The target was an Hpt domain-containing protein from Eubacteriales.

Target sequence: MTLQECYEKLGGDYGAVSSRLPSEKFIQKYVLKFAEDKTMELLESSFEGGNFDEAFRAAHTIKGMCQNLSFARLEKSSSALTEALRGGRSPEAPELLQRVREDYELTADTIKEYKSGL

Starting minibinder sequence: MSETERIMEIIEKGMPYIREQGPKGMQAILRAAAFLSQLTKDNPEAKAYLLRKVDRFLEESEAKEAAAQ

Every effect on binding reported here came from a computed interface score rather than an experiment, and the structures were predictions too.

The first design combined Q27->H and L30->G in the binder's helix 2 with F57->M and L58->F in helix 3, and was predicted to weaken binding greatly. It could not be placed reliably on the target. Binder L30 had nestled among target F26, Y30, N68 and L69, so glycine probably left a cavity and loosened the helix, although the other mutations may have contributed.

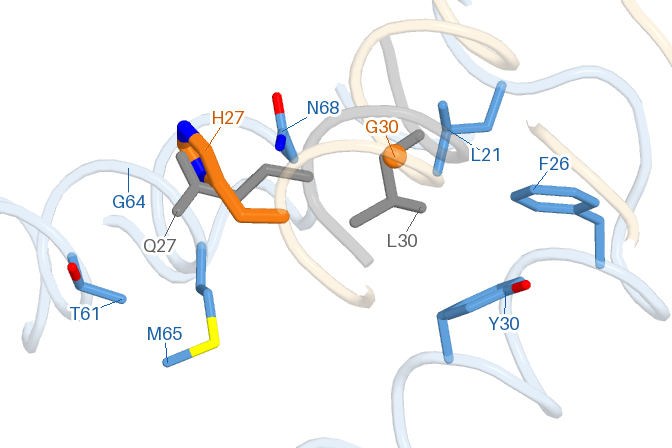
Q27->H and L30->G, with old side chains in gray, new ones in orange, and target residues including F26, Y30 and M65 in blue. Only one of the repeated predictions is pictured each time, with dashes for its possible hydrogen bonds; the text follows the consensus of the predictions, so the two can differ.

F57->Y and L58->P, in helix 3 of the starting binder, were expected to hurt badly. Proline lost the leucine's contacts with target K25, F26 and K29, while tyrosine gave up target F26 and only grazed K29. The salt bridges from binder E62 and E65 also vanished, suggesting that proline had distorted the helix.

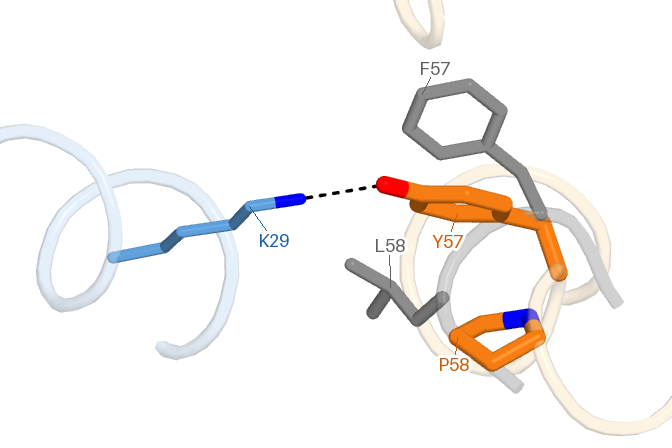
L58->P and F57->Y near target K29, with the old binder superimposed on the new pose.

M26->F and L30->E in helix 2, with L51->W and E62->P in helix 3, gave a design far inferior to the start by the score. No dependable complex emerged. Plausible causes included a charge in the largely nonpolar site of binder L30, and a helix-breaking proline where binder E62 had paired with target K29.

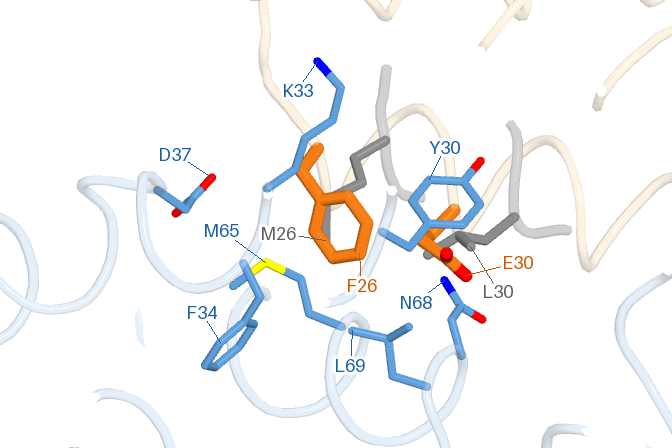
M26->F and L30->E beside target Y30, F34, M65 and L69.

R31->L in helix 2, with K47->R, S61->T and E62->D in helix 3, was predicted to be beneficial. Binder L31 rested against target N68, which arginine had only brushed, and binder R47 gained a hydrogen bond to the backbone of target P22. At target K29, binder T61 replaced a hydrogen bond with packing, and binder D62 kept the salt bridge. Binder Q27 lost touch with target M65. No mutation could be credited alone, and all four were carried forward in the best design so far.

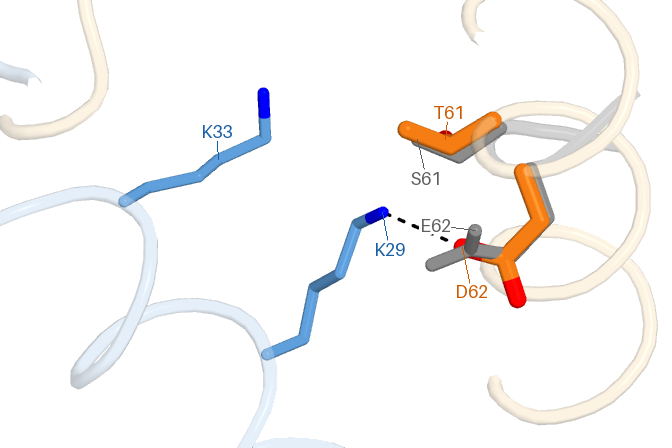
S61->T and E62->D with target K29 and K33.

On that background, V54->Y and L58->F in helix 3 were expected to reduce affinity sharply. Tyrosine still met target P22 and F26, while phenylalanine traded target K25 for Y30. Binder D55 gained a salt bridge to target K25, but binder I29 lost target F26 and binder E65 lost target K29. The larger rings may have pushed their neighbors out of position.

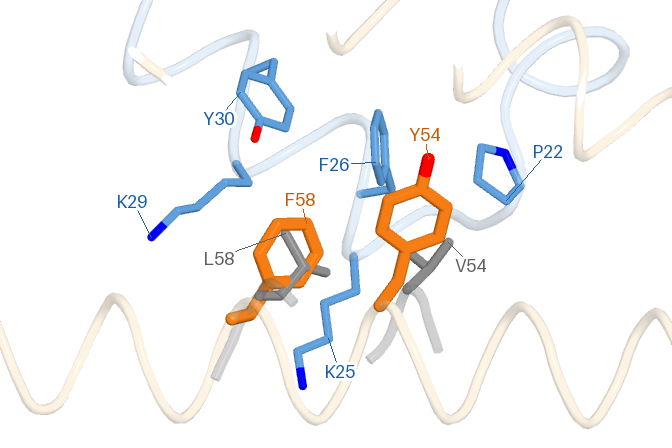
L58->F and V54->Y among target P22, K25, F26, K29 and Y30.

L31->S in helix 2 and L58->S in helix 3 were predicted to be deleterious. Binder S31 hydrogen-bonded to target N68, as did binder T61 to target K29, but binder S58 scarcely reached target F26 and K29. The new polar contacts apparently did not repay the lost leucine packing.

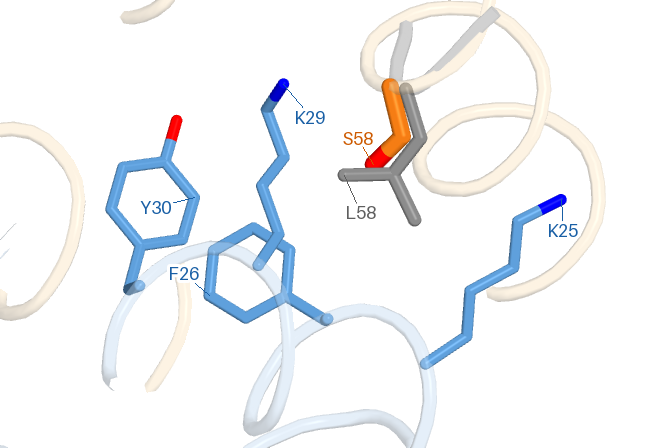
L58->S facing target K25, F26, K29 and Y30.

The design with I29->W in helix 2 and D55->Y in helix 3 was far inferior by the score, and its placement was uncertain. Binder I29 had lain against target F26 and Y30, where tryptophan may have been too bulky. The effect of replacing binder D55, at the fringe of target K25, could not be separated.

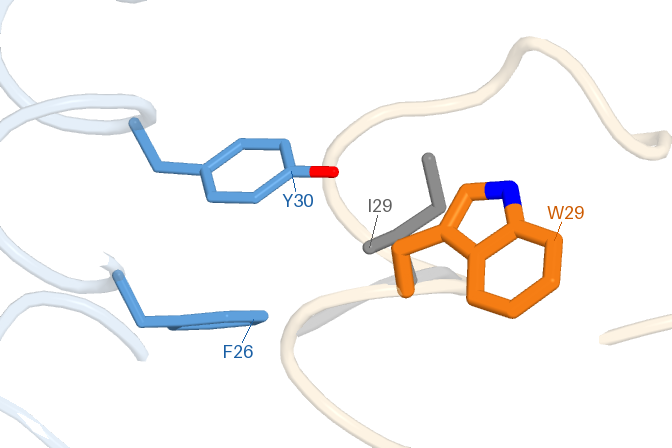
I29->W next to target F26 and Y30.

Q27->S and A34->D in helix 2, with L51->N and E65->Q in helix 3, were predicted to weaken binding markedly. Binder D34 formed a salt bridge with target R20, but binder Q65 offered only a hydrogen bond to target K29 in place of salt bridges to K29 and K33. Packing against target G64, P22 and N68 also faded at binder positions 27, 51 and 31, respectively. These losses seemed to outweigh the new charge pair.

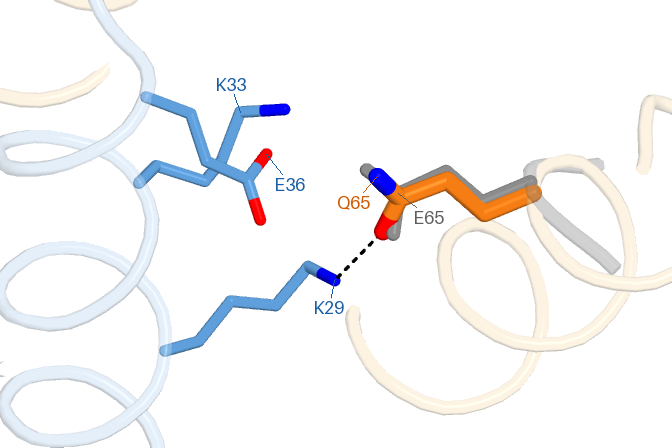
E65->Q with target K29, K33 and E36.

G22->A in helix 1 and S37->A in helix 2 were expected to enhance affinity. The contacts did not explain why: binder position 22 had no lasting target contact, position 37 touched target P22 as before, and binder Q27 lost its packing with target G64. Alanine favors helices more than glycine or serine does, so it may have steadied the fold. Both mutations joined the best design so far.

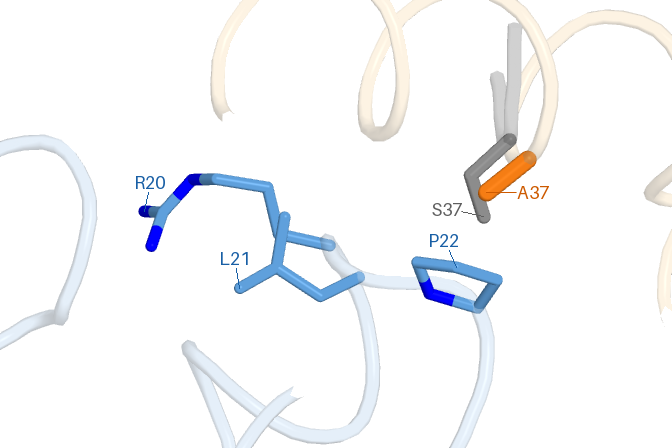
S37->A beside target R20, L21 and P22.

L30->F and A37->R in helix 2, together with L51->F and D55->N in helix 3, were expected to hurt. Binder F30 added target L21 to its contacts, binder R37 hydrogen-bonded to that residue's backbone, and binder F51 and N55 engaged target S23. Meanwhile, binder M26 shifted from target K33 and F34 toward L69. Perhaps the added bulk had seated helix 2 less well despite the new contacts.

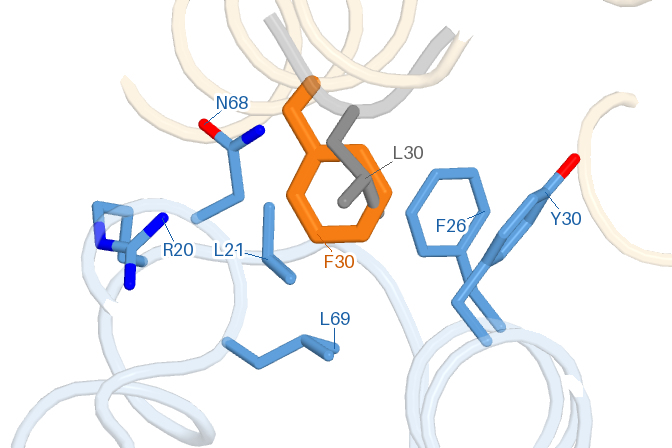
L30->F among target L21, F26, Y30, N68 and L69.

L51->V and L58->V in helix 3 were predicted to be neutral. Binder V58 retained target K25, F26 and K29, suggesting that a smaller aliphatic side chain could serve there. Binder V51 moved to target S23 while binder L50 took up target P22, and binder D55 gained contacts with target S23 and K25. The mutations were not kept.

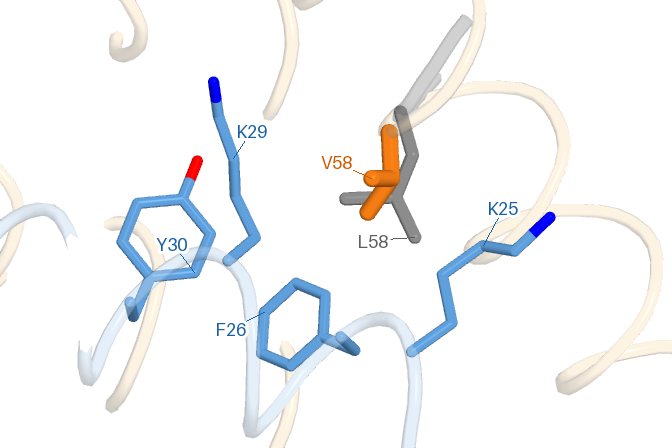
L58->V with target K25, F26, K29 and Y30.

Combining I29->L in helix 2 with R47->E, D55->A and D62->A in helix 3 was predicted to be strongly deleterious. The model gave no trustworthy arrangement of the pair. Alanine could not preserve the salt bridge from binder D62 to target K29, and leucine may have fitted target F26 and Y30 less well than isoleucine.

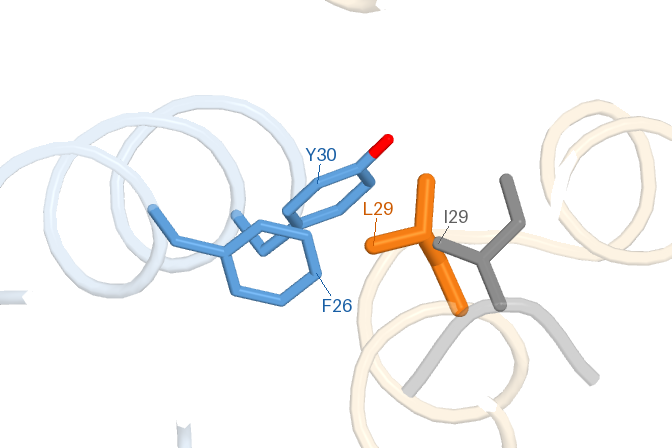
I29->L near target F26 and Y30, with the variant overlaid on the earlier design's pose.

A37->P in helix 2, with F57->K, L58->F and E65->P in helix 3, was expected to reduce affinity greatly. The binding geometry was left unresolved. Prolines probably disturbed both helices, and the mutations also removed a ring that had touched target Y30 and an acid that had paired with target K29 and K33.

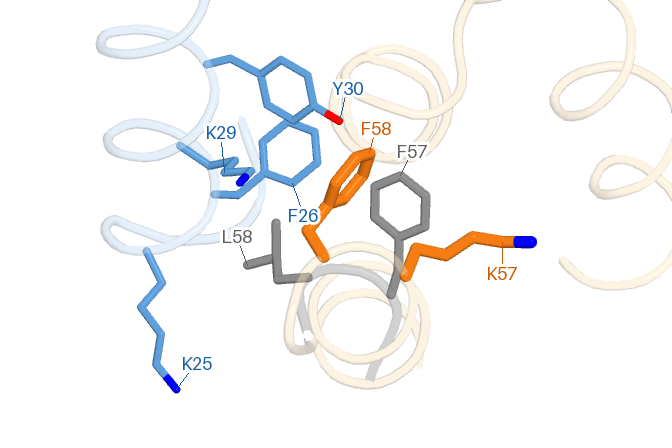
L58->F and F57->K near target K25, F26, K29 and Y30, with the variant placed on the earlier design's pose.

A34->D in helix 2 and L58->E in helix 3 left the design far inferior by the score. Binder D34 formed a salt bridge with target R20, and binder E58 paired with target K29 and hydrogen-bonded to target Y30. However, binder A37 lost target P22, and binder T61 and E65 lost their contacts with target K29. The new glutamate may have competed for that lysine while paying a price for burying its charge beside target F26.

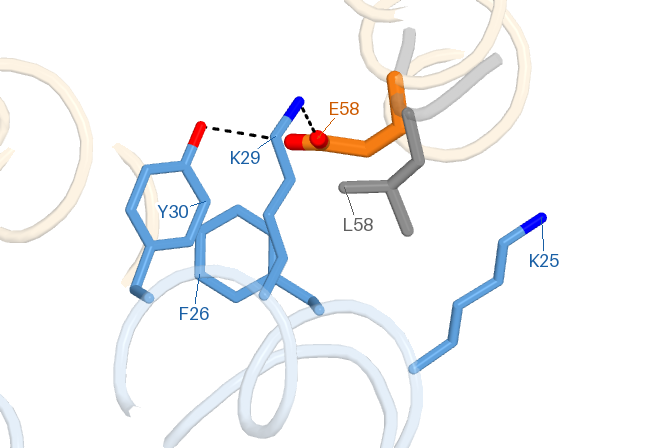
L58->E amid target K25, F26, K29 and Y30.

M26->F, L31->V and A34->Y in helix 2, plus D62->Y in helix 3, were predicted to weaken binding severely. No credible docking resulted. The flexible binder M26 had fitted among target Y30, K33, F34 and M65, where a rigid ring might not. Crowding at target R20 and the loss of an acidic partner for target K29 were other possible causes.

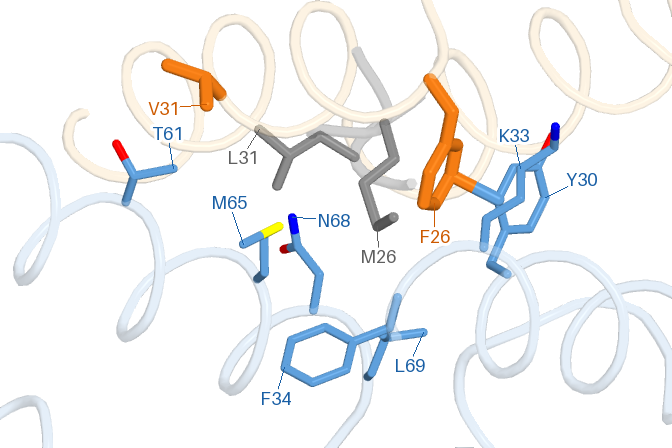
M26->F and L31->V with target Y30, K33, F34, M65 and N68.

L30->T in helix 2 and R47->G in helix 3 were expected to hurt substantially, and the complex could not be modelled with confidence. Binder R47 only skimmed target P22 in the best design so far. The likelier cause was therefore the loss of leucine against target F26, Y30, N68 and L69, though glycine could also have destabilized helix 3.

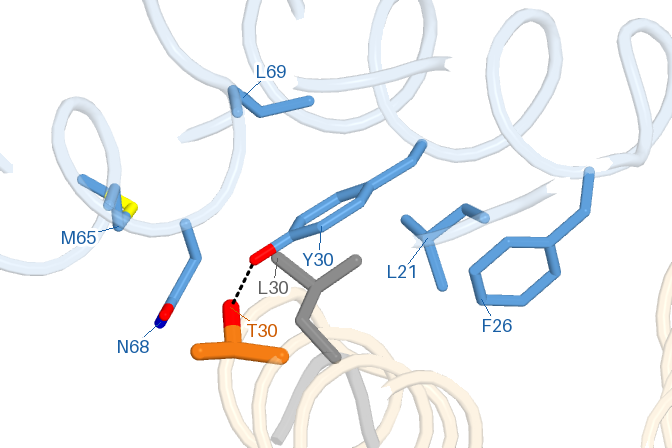
L30->T facing target F26, Y30, N68 and L69.

P16->A in helix 1 and Q27->L in helix 2 were predicted to strengthen binding. Glutamine had hydrogen-bonded to the backbone of target T61, whereas leucine lay across target T61, G64 and M65, and binder L30 now reached target M65 too. That patch seemed to suit a nonpolar side chain. Binder A16 made no persistent target contact but may have improved its helix, so credit could not be assigned. Both mutations were kept.

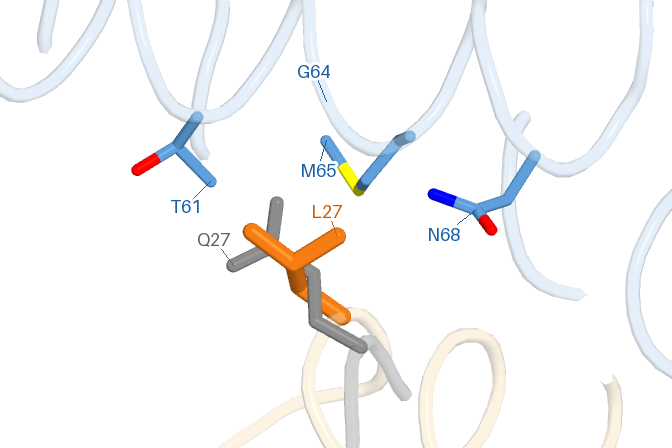
Q27->L beside target T61, G64, M65 and N68.

This design was the best overall, far superior to the start by the score and with a confidently predicted interface. It carried P16->A, G22->A, Q27->L, R31->L, S37->A, K47->R, S61->T and E62->D.

Final sequence: MSETERIMEIIEKGMAYIREQAPKGMLAILLAAAFLAQLTKDNPEARAYLLRKVDRFLEETDAKEAAAQ

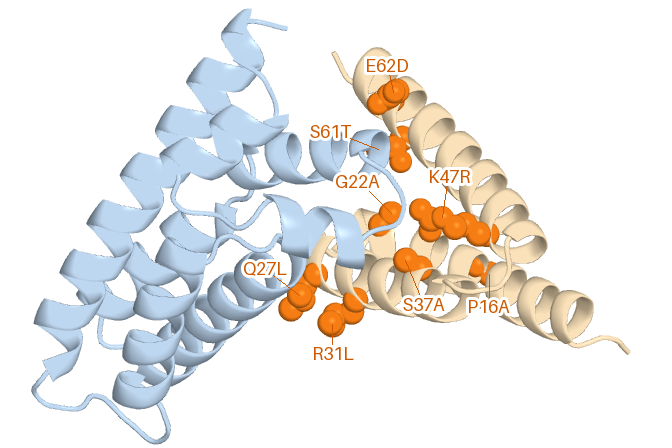
The whole final complex, with the target in pale blue, the binder in pale orange, and side chains that differ from the start as orange spheres.

The predictions favored a nonpolar core of moderately sized side chains. On helix 2, binder M26, L27, I29 and L30 covered the surface around target F26, Y30, M65 and L69, while the small binder A33, A34 and A37 sat against the target's R20 to P22 stretch. On helix 3, binder L51, V54, F57 and L58 extended that cover over target P22, F26 and Y30, and valines at binder positions 51 and 58 were tolerated together. At the rim, the favored design placed acids at binder positions 62 and 65 by target K29 and K33, and an arginine at 47 by the backbone of target P22. Away from the interface, it had alanines at positions 16 and 22 in helix 1.

The predictions disfavored designs with prolines in the contacting helices, glycine or polar residues at binder position 30, polar residues at 58, aspartate at 34, or new aromatic rings in the core. These mutations always came with others, so each warning remained an inference. Extra hydrogen bonds and salt bridges did not rescue designs that gave up nonpolar packing or the existing pairings with the target's lysines.